The target is pantothenate kinase from Bacillaceae, the enzyme that begins coenzyme A synthesis.

Target sequence: MLEENHKRSSDYILVSIGTGSSIFHVTAADSERIAGSGIGGGTLMGLGSLIAGNKDFAALTQLASKGNHEHSDLLVKDIYAPNEPPVPGSLTAANFGKAHVNSSATVEDHLAALMQLIGETILSLAWQAAVSKQIRQIIFVGSTLTGNTPLKNVLGSFQETLLYEPLFPQKGAYAGAIGAMLL

The binder is a 69-residue minibinder with this starting sequence: DLEAIFEAIGLSEEELSRFRDLSYSIVEDDDGNLFVSFSGYNKKGERILEVVEVEGLSKSEVEELLSRL

Backbone model:
Amino acid sequence: MLEENHKRSSDYILVSIGTGSSIFHVTAADSERIAGSGIGGGTLMGLGSLIAGNKDFAALTQLASKGNHEHSDLLVKDIYAPNEPPVPGSLTAANFGKAHVNSSATVEDHLAALMQLIGETILSLAWQAAVSKQIRQIIFVGSTLTGNTPLKNVLGSFQETLLYEPLFPQKGAYAGAIGAMLL
Amino acid sequence: DLEAIFEAIGLSEEELSRFRDLSYSIVEDDDGNLFVSFSGYNKKGERILEVVEVEGLSKSEVEELLSRL
């Protein structure tokens, strides 16, 4: 006998990551845009091309997947060293905050940090919207996510701390998200 | 014509038939991209959700197509 879950809200937060980002409260039969920012795929392509000298979306995402954002981002533990910080030391204290001083950081590391910046900014806005509506489910869509594992990983990486449920429907499989959305 | 609707939204009749109490909403983002959210329940009574991107149609065309469901 399978356990039924009728306790979950039918509402969710939808985040569209296009040129910028748009955040919607979606009900069973209606939707309302409640937030947004200029951070999105335009940011990735603009800053990504400046960092890497490469204007190809797939190439930028592949390079980012090989990098470590901690070589470019200033972390909380970097500020508190040699002391133990009062919050998790791996948290980002300043995006790109070591980029100007860490001469060993690679282009891949900086592109990973760009994904970190984009993902943290969008998630922070989406999570605040979700909390304000008492919703846990956040669905991320838009062409910026196509084949973009680094960005998806950032958007989902705070799940245990912030207690939201991220879902990533895939463009190439219109119904591919049904299995992931069935609980 | 249901076949045309299924092709336009990228979901099969079989996939949509899994939804009990099917409802939908249309989301247009700042770039004009259209997404359709389908909501309902499966046979176990669990809430299910599907979101698809619809290309090549206006919002009014999508509304017209979906009105035939």

The site spans target strands bearing Tyr12, Leu14, Phe24, Ile139 and Val141, and loops that include Thr27 to Asp30 and Lys171 to Ile178. The binder meets it mainly with three strands of its own. Nothing here is measured in a lab: every structure and every effect is computed. Each design mutates the parent sequence, the best binder so far.

## Design 1: L11I+F35M+E50N

Binder Phe35 rests against target Val141, while Leu11 and Glu50 have no stable contact. What follows from L11I+F35M+E50N?

Prediction: Binding is expected to weaken, and the parent sequence stays. Met35 touches target Ser16 instead, Ile11 and Asn50 find no partner, and the binder moves, separating its Val51 from target Ile139. Lost nonpolar contact may be the cost, but no single mutation can be blamed.

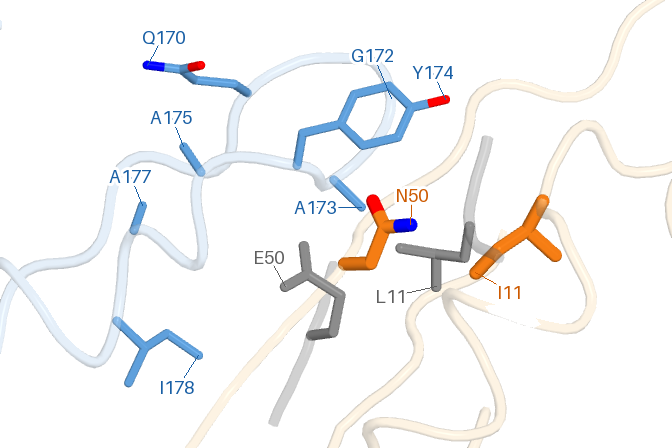
E50N and L11I are shown near target Ala173, Tyr174 and Ile178, with old side chains gray, new ones orange and target residues blue. These views use one predicted model apiece and draw its polar contacts as dashes; the discussion ignores those that don't recur across predictions.

## Design 2: E15L+F35W+N42T

Does E15L+F35W+N42T help? Of the binder residues replaced, only Phe35 has a regular partner, target Val141.

Prediction: These mutations are expected to hurt and are dropped. Trp35 reaches target Val141 and Gly142 in an altered pose, while Leu15 and Thr42 make no lasting contact. The larger ring may fit poorly, though either companion mutation could be responsible.

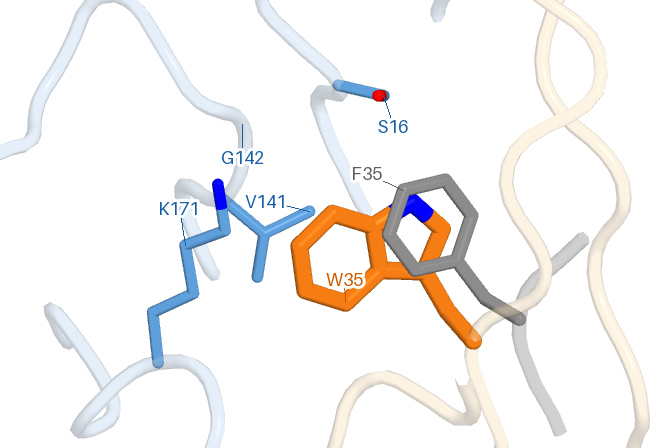
F35W is shown with target Ser16, Val141, Gly142 and Lys171.

## Design 3: E50V

Binder Glu50, on the third strand, has no consistent hold on the target. What does E50V do alone?

Prediction: Predicted affinity falls, so Glu50 remains. Val50 grazes target Ala173 and Tyr174, but the binder repositions and its Val51 loses target Ile139. The faint new contacts probably do not repay that loss.

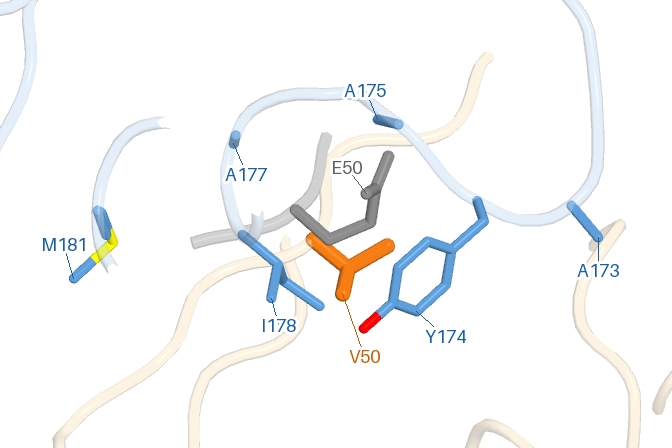
E50V is shown near target Ala173, Tyr174 and Ile178.

## Design 4: V51I

Binder Val51 lies against target Ile139. Does one more carbon, through V51I, matter?

Prediction: Predicted binding is stronger, and V51I enters the parent sequence. With an adjusted pose, Ile51 touches both Ile139 and Tyr12 of the target. The longer side chain likely fills this hydrophobic patch more completely.

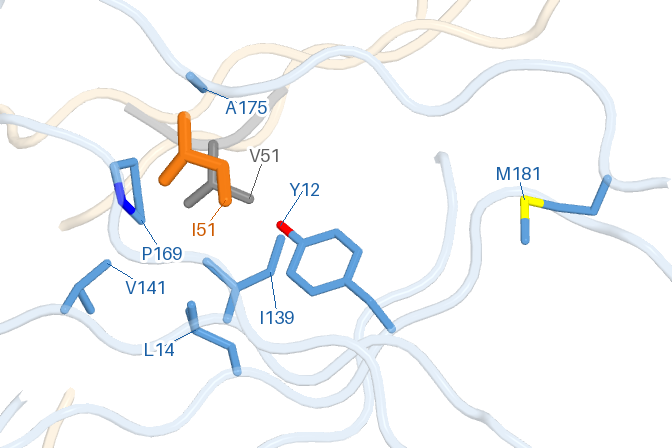
V51I is shown with target Tyr12, Leu14, Ile139 and Val141.

## Design 5: E46T

Binder Glu46 has no persistent target partner. How does E46T, which removes its charge, fare?

Prediction: Predicted affinity is about the same, and the mutation is not kept. The binder sits differently, but Thr46 is also unengaged, suggesting that this charge contributes little.

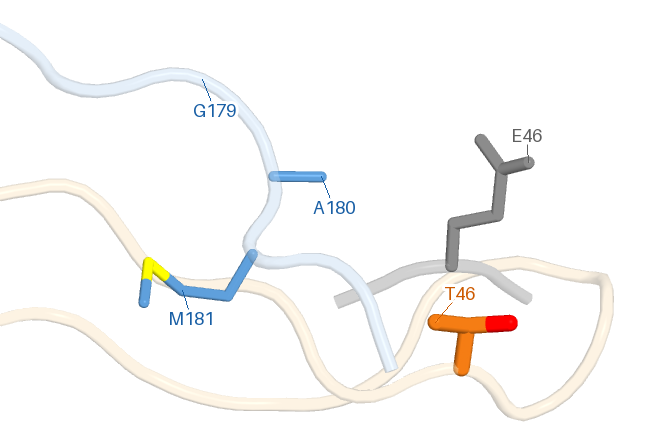
E46T is shown near target Gly179, Ala180 and Met181.

## Design 6: I51K

Binder Ile51 contacts target Tyr12 and Ile139. What happens when I51K puts a long, charged side chain there?

Prediction: The design is far less likely to bind, by the model, and Ile51 stays. No reliable bound arrangement emerges, so there are no new contacts to read. Burying a charge against this nonpolar surface would plausibly be very costly.

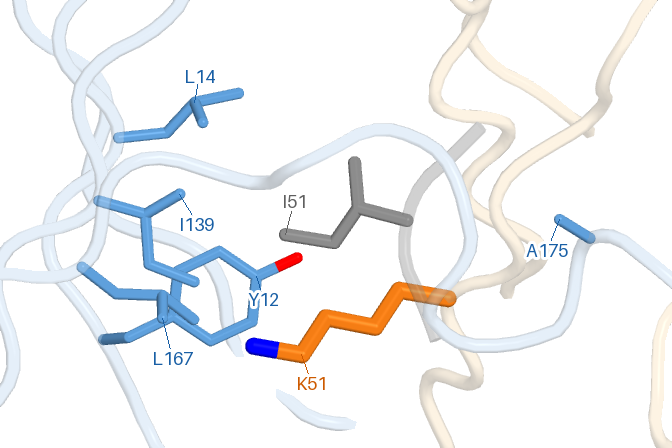
I51K is shown with target Tyr12, Leu14 and Ile139.

## Design 7: S25A

Binder Ser25 hydrogen bonds to the backbone of target Thr27 and touches target Ala29 and Asp30. What is the effect of removing its hydroxyl with S25A?

Prediction: The mutation is predicted to boost binding and is carried forward. Ala25 gives up the hydrogen bond but still fits against Ala29 and Asp30. A hydroxyl must shed water to enter an interface, and this bond may not cover that cost. Alanine may simply suit the space better.

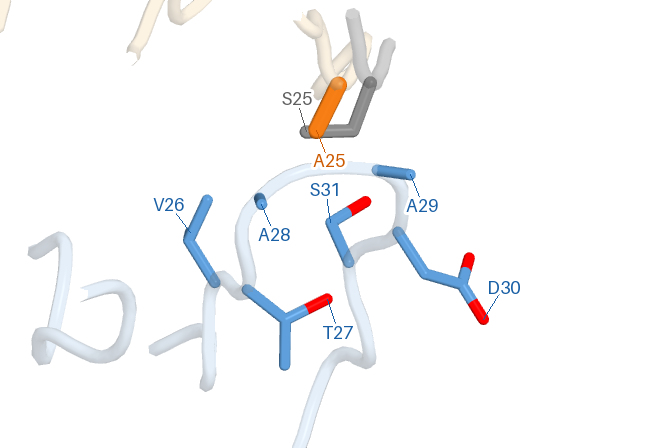
S25A is shown beside target Thr27, Ala29 and Asp30.

## Design 8: S23A

Nearby, binder Ser23 hydrogen bonds to the backbone of target Ala28. What does the same substitution, S23A, do here?

Prediction: Modelled binding is essentially unchanged, so the parent sequence keeps serine. Ala23 leans on Ala28 as the binder resettles. Nonpolar contact seems to be a fair exchange for this hydrogen bond.

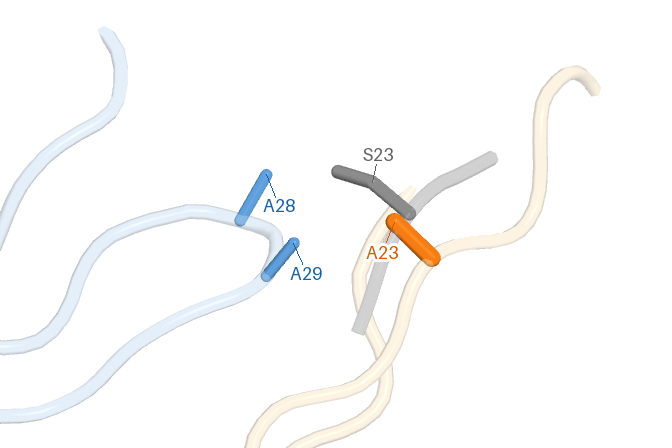
S23A is shown with target Ala28 and Ala29.

## Design 9: S37T+R47K+G56N

Binder Ser37 hydrogen bonds to target Tyr12, Arg47 touches target Ser10, and Gly56 has no steady partner. How does S37T+R47K+G56N compare?

Prediction: Predicted binding is weaker, and none of these is retained. In a changed pose, Thr37 keeps the bond and also presses against Tyr12, Lys47 hydrogen bonds to target Ser9, and Asn56 stays unengaged. These contacts do not explain the decline. Losing a flexible loop glycine could matter, but it is not tested alone.

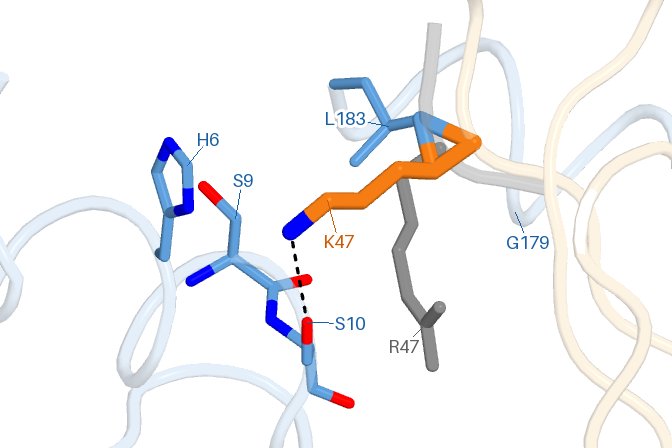
R47K is shown near target His6, Ser9 and Ser10.

## Design 10: I51V

Binder Ile51 still spans target Tyr12 and Ile139. With Ala25 now present, what does the reversal I51V do?

Prediction: Computed affinity falls, and isoleucine is retained. Val51 touches target Leu14 instead, and binder Asp30 gains a hydrogen bond to target Ser22. Isoleucine outperforms valine in both backgrounds, which supports the idea that its extra reach matters.

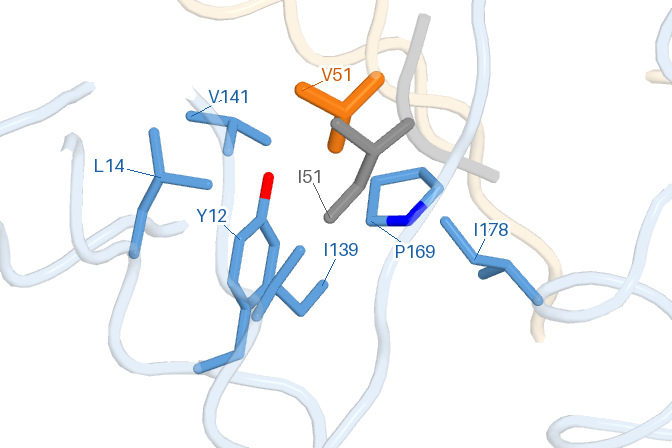
I51V is shown with target Tyr12, Leu14 and Ile139.

## Design 11: L11V+I48M+E50M

Binder Leu11, Ile48 and Glu50 all lack stable target contacts. Can L11V+I48M+E50M make a difference?

Prediction: Predicted affinity rises, and this design becomes the parent sequence. Met50 brushes target Tyr174, Val11 and Met48 have no regular partner, and binder Leu49 gains a backbone-to-backbone hydrogen bond with target Gly176. The third strand may sit better against this loop, but the credit cannot be divided. Since E50V is predicted to hurt, hydrophobicity at position 50 is not a sufficient explanation.

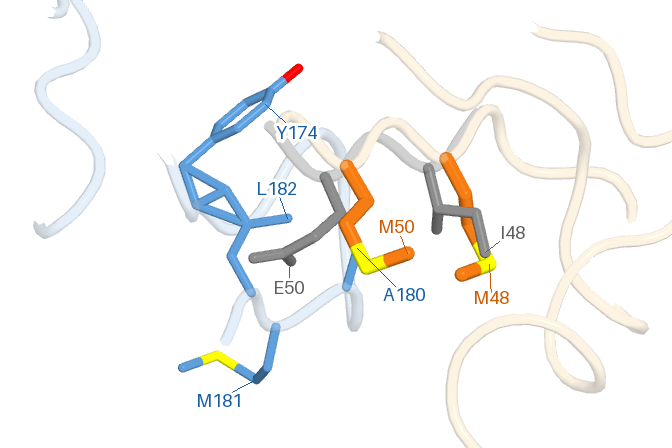
E50M and I48M are shown near target Tyr174, Ala180 and Met181.

## Design 12: F6L

Binder Phe6 sits in the first helix, away from the target. Does F6L change anything?

Prediction: Expected binding holds level, and Phe6 stays. Leu6 makes no target contact either, and probably serves the binder's own fold about as well.

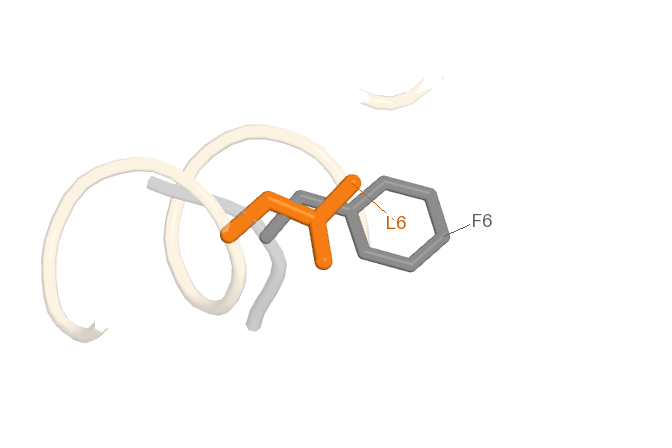
F6L is shown, with no target residue close enough to be drawn.

## Design 13: N42L

Binder Asn42, on the second strand, has no lasting target contact. What comes of making it hydrophobic with N42L?

Prediction: The mutation is predicted to diminish binding and is discarded. Leu42 gains no partner. Binder Ser39 settles against target Ala28, but binder Arg47 loses its packing with target Ser9, and the bond from binder Leu49 to target Gly176 disappears. The effect looks indirect, perhaps because asparagine helps shape this part of the binder.

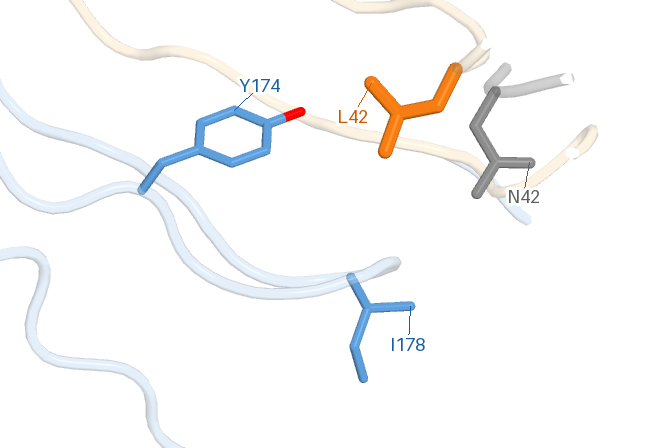
N42L is shown near target Tyr174 and Ile178.

## Design 14: S23A

In the current parent sequence, binder Ser23 both touches target Ala28 and hydrogen bonds to its backbone. How does S23A fare in this setting?

Prediction: Again predicted affinity hardly moves, and serine stays. Ala23 remains against Ala28, while the binder shifts and its Leu49 loses the bond to target Gly176. Neither hydrogen bond appears essential.

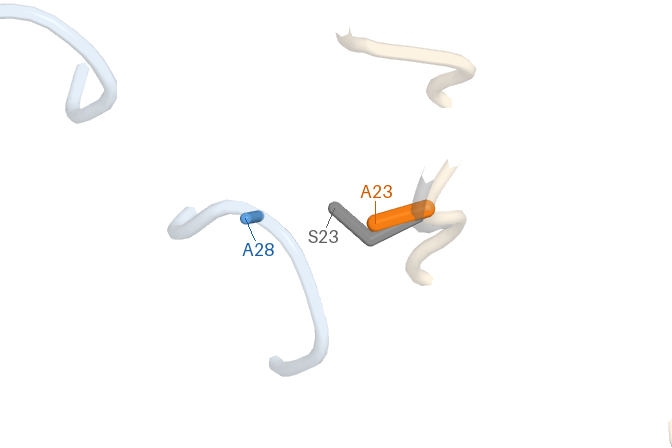
S23A is shown beside target Ala28.

## Design 15: S39T

Binder Ser39 makes only glancing contact with target Ala28. What does the added methyl of S39T bring?

Prediction: The design is about as likely to bind, by the model, and is not adopted. Thr39 only skims Ala28 too. As the binder moves, its Leu49 gains contact with target Ile139, but its hydrogen bonds from Ser23 to target Ala28 and from Leu49 to target Gly176 go. The gain and losses may roughly cancel.

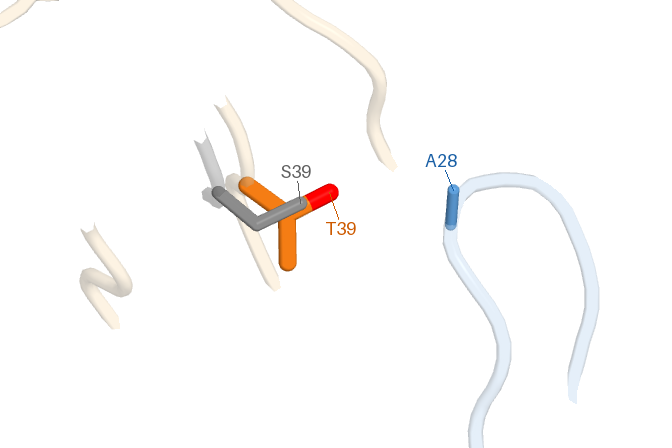
S39T is shown beside target Ala28.

## What the target asks of a binder

The best is design 11, which differs from the start by L11V+S25A+I48M+E50M+V51I. Its predicted binding is far stronger than the starting design's, and its interface is modelled with confidence.

Final sequence: DLEAIFEAIGVSEEELSRFRDLSYAIVEDDDGNLFVSFSGYNKKGERMLMIVEVEGLSKSEVEELLSRL

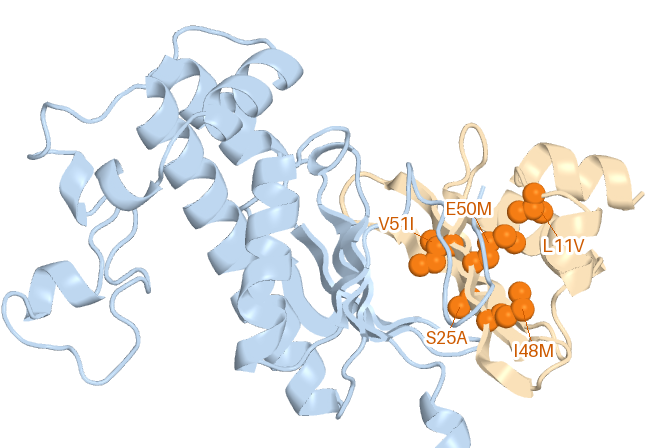
The whole final complex shows the target in pale blue, the binder in pale orange and the side chains that differ from the start as orange spheres.

The predictions favor hydrophobic cover for the target's strands. The clearest case is binder position 51, where isoleucine spans target Tyr12 and Ile139. Binder Leu49 also contacts Tyr12, Val27 meets target Leu14 and Phe24, and Phe35 meets target Val141, though none of these three is tested alone.

Along the target loop from Thr27 to Asp30, the predictions favor alanine over serine at binder position 25 and accept either at 23. Backbone hydrogen bonds join binder Tyr24 to target Ala28 and binder Ile26 to target Ser31.

Polar binder side chains complete the modelled interface. Asp29 bonds to target Ser16, Asp31 to target Thr19, Ser37 to target Tyr12 and Arg47 to target Ser9, while Asp30 forms a salt bridge with target Arg33. Their individual worth is untested, and Val11, Met48 and Met50 are supported only as a set.

Above all, the predictions argue against lysine at binder position 51. They also disfavor valine at 50 or 51 and leucine at 42, and give no encouragement to replacing Phe35.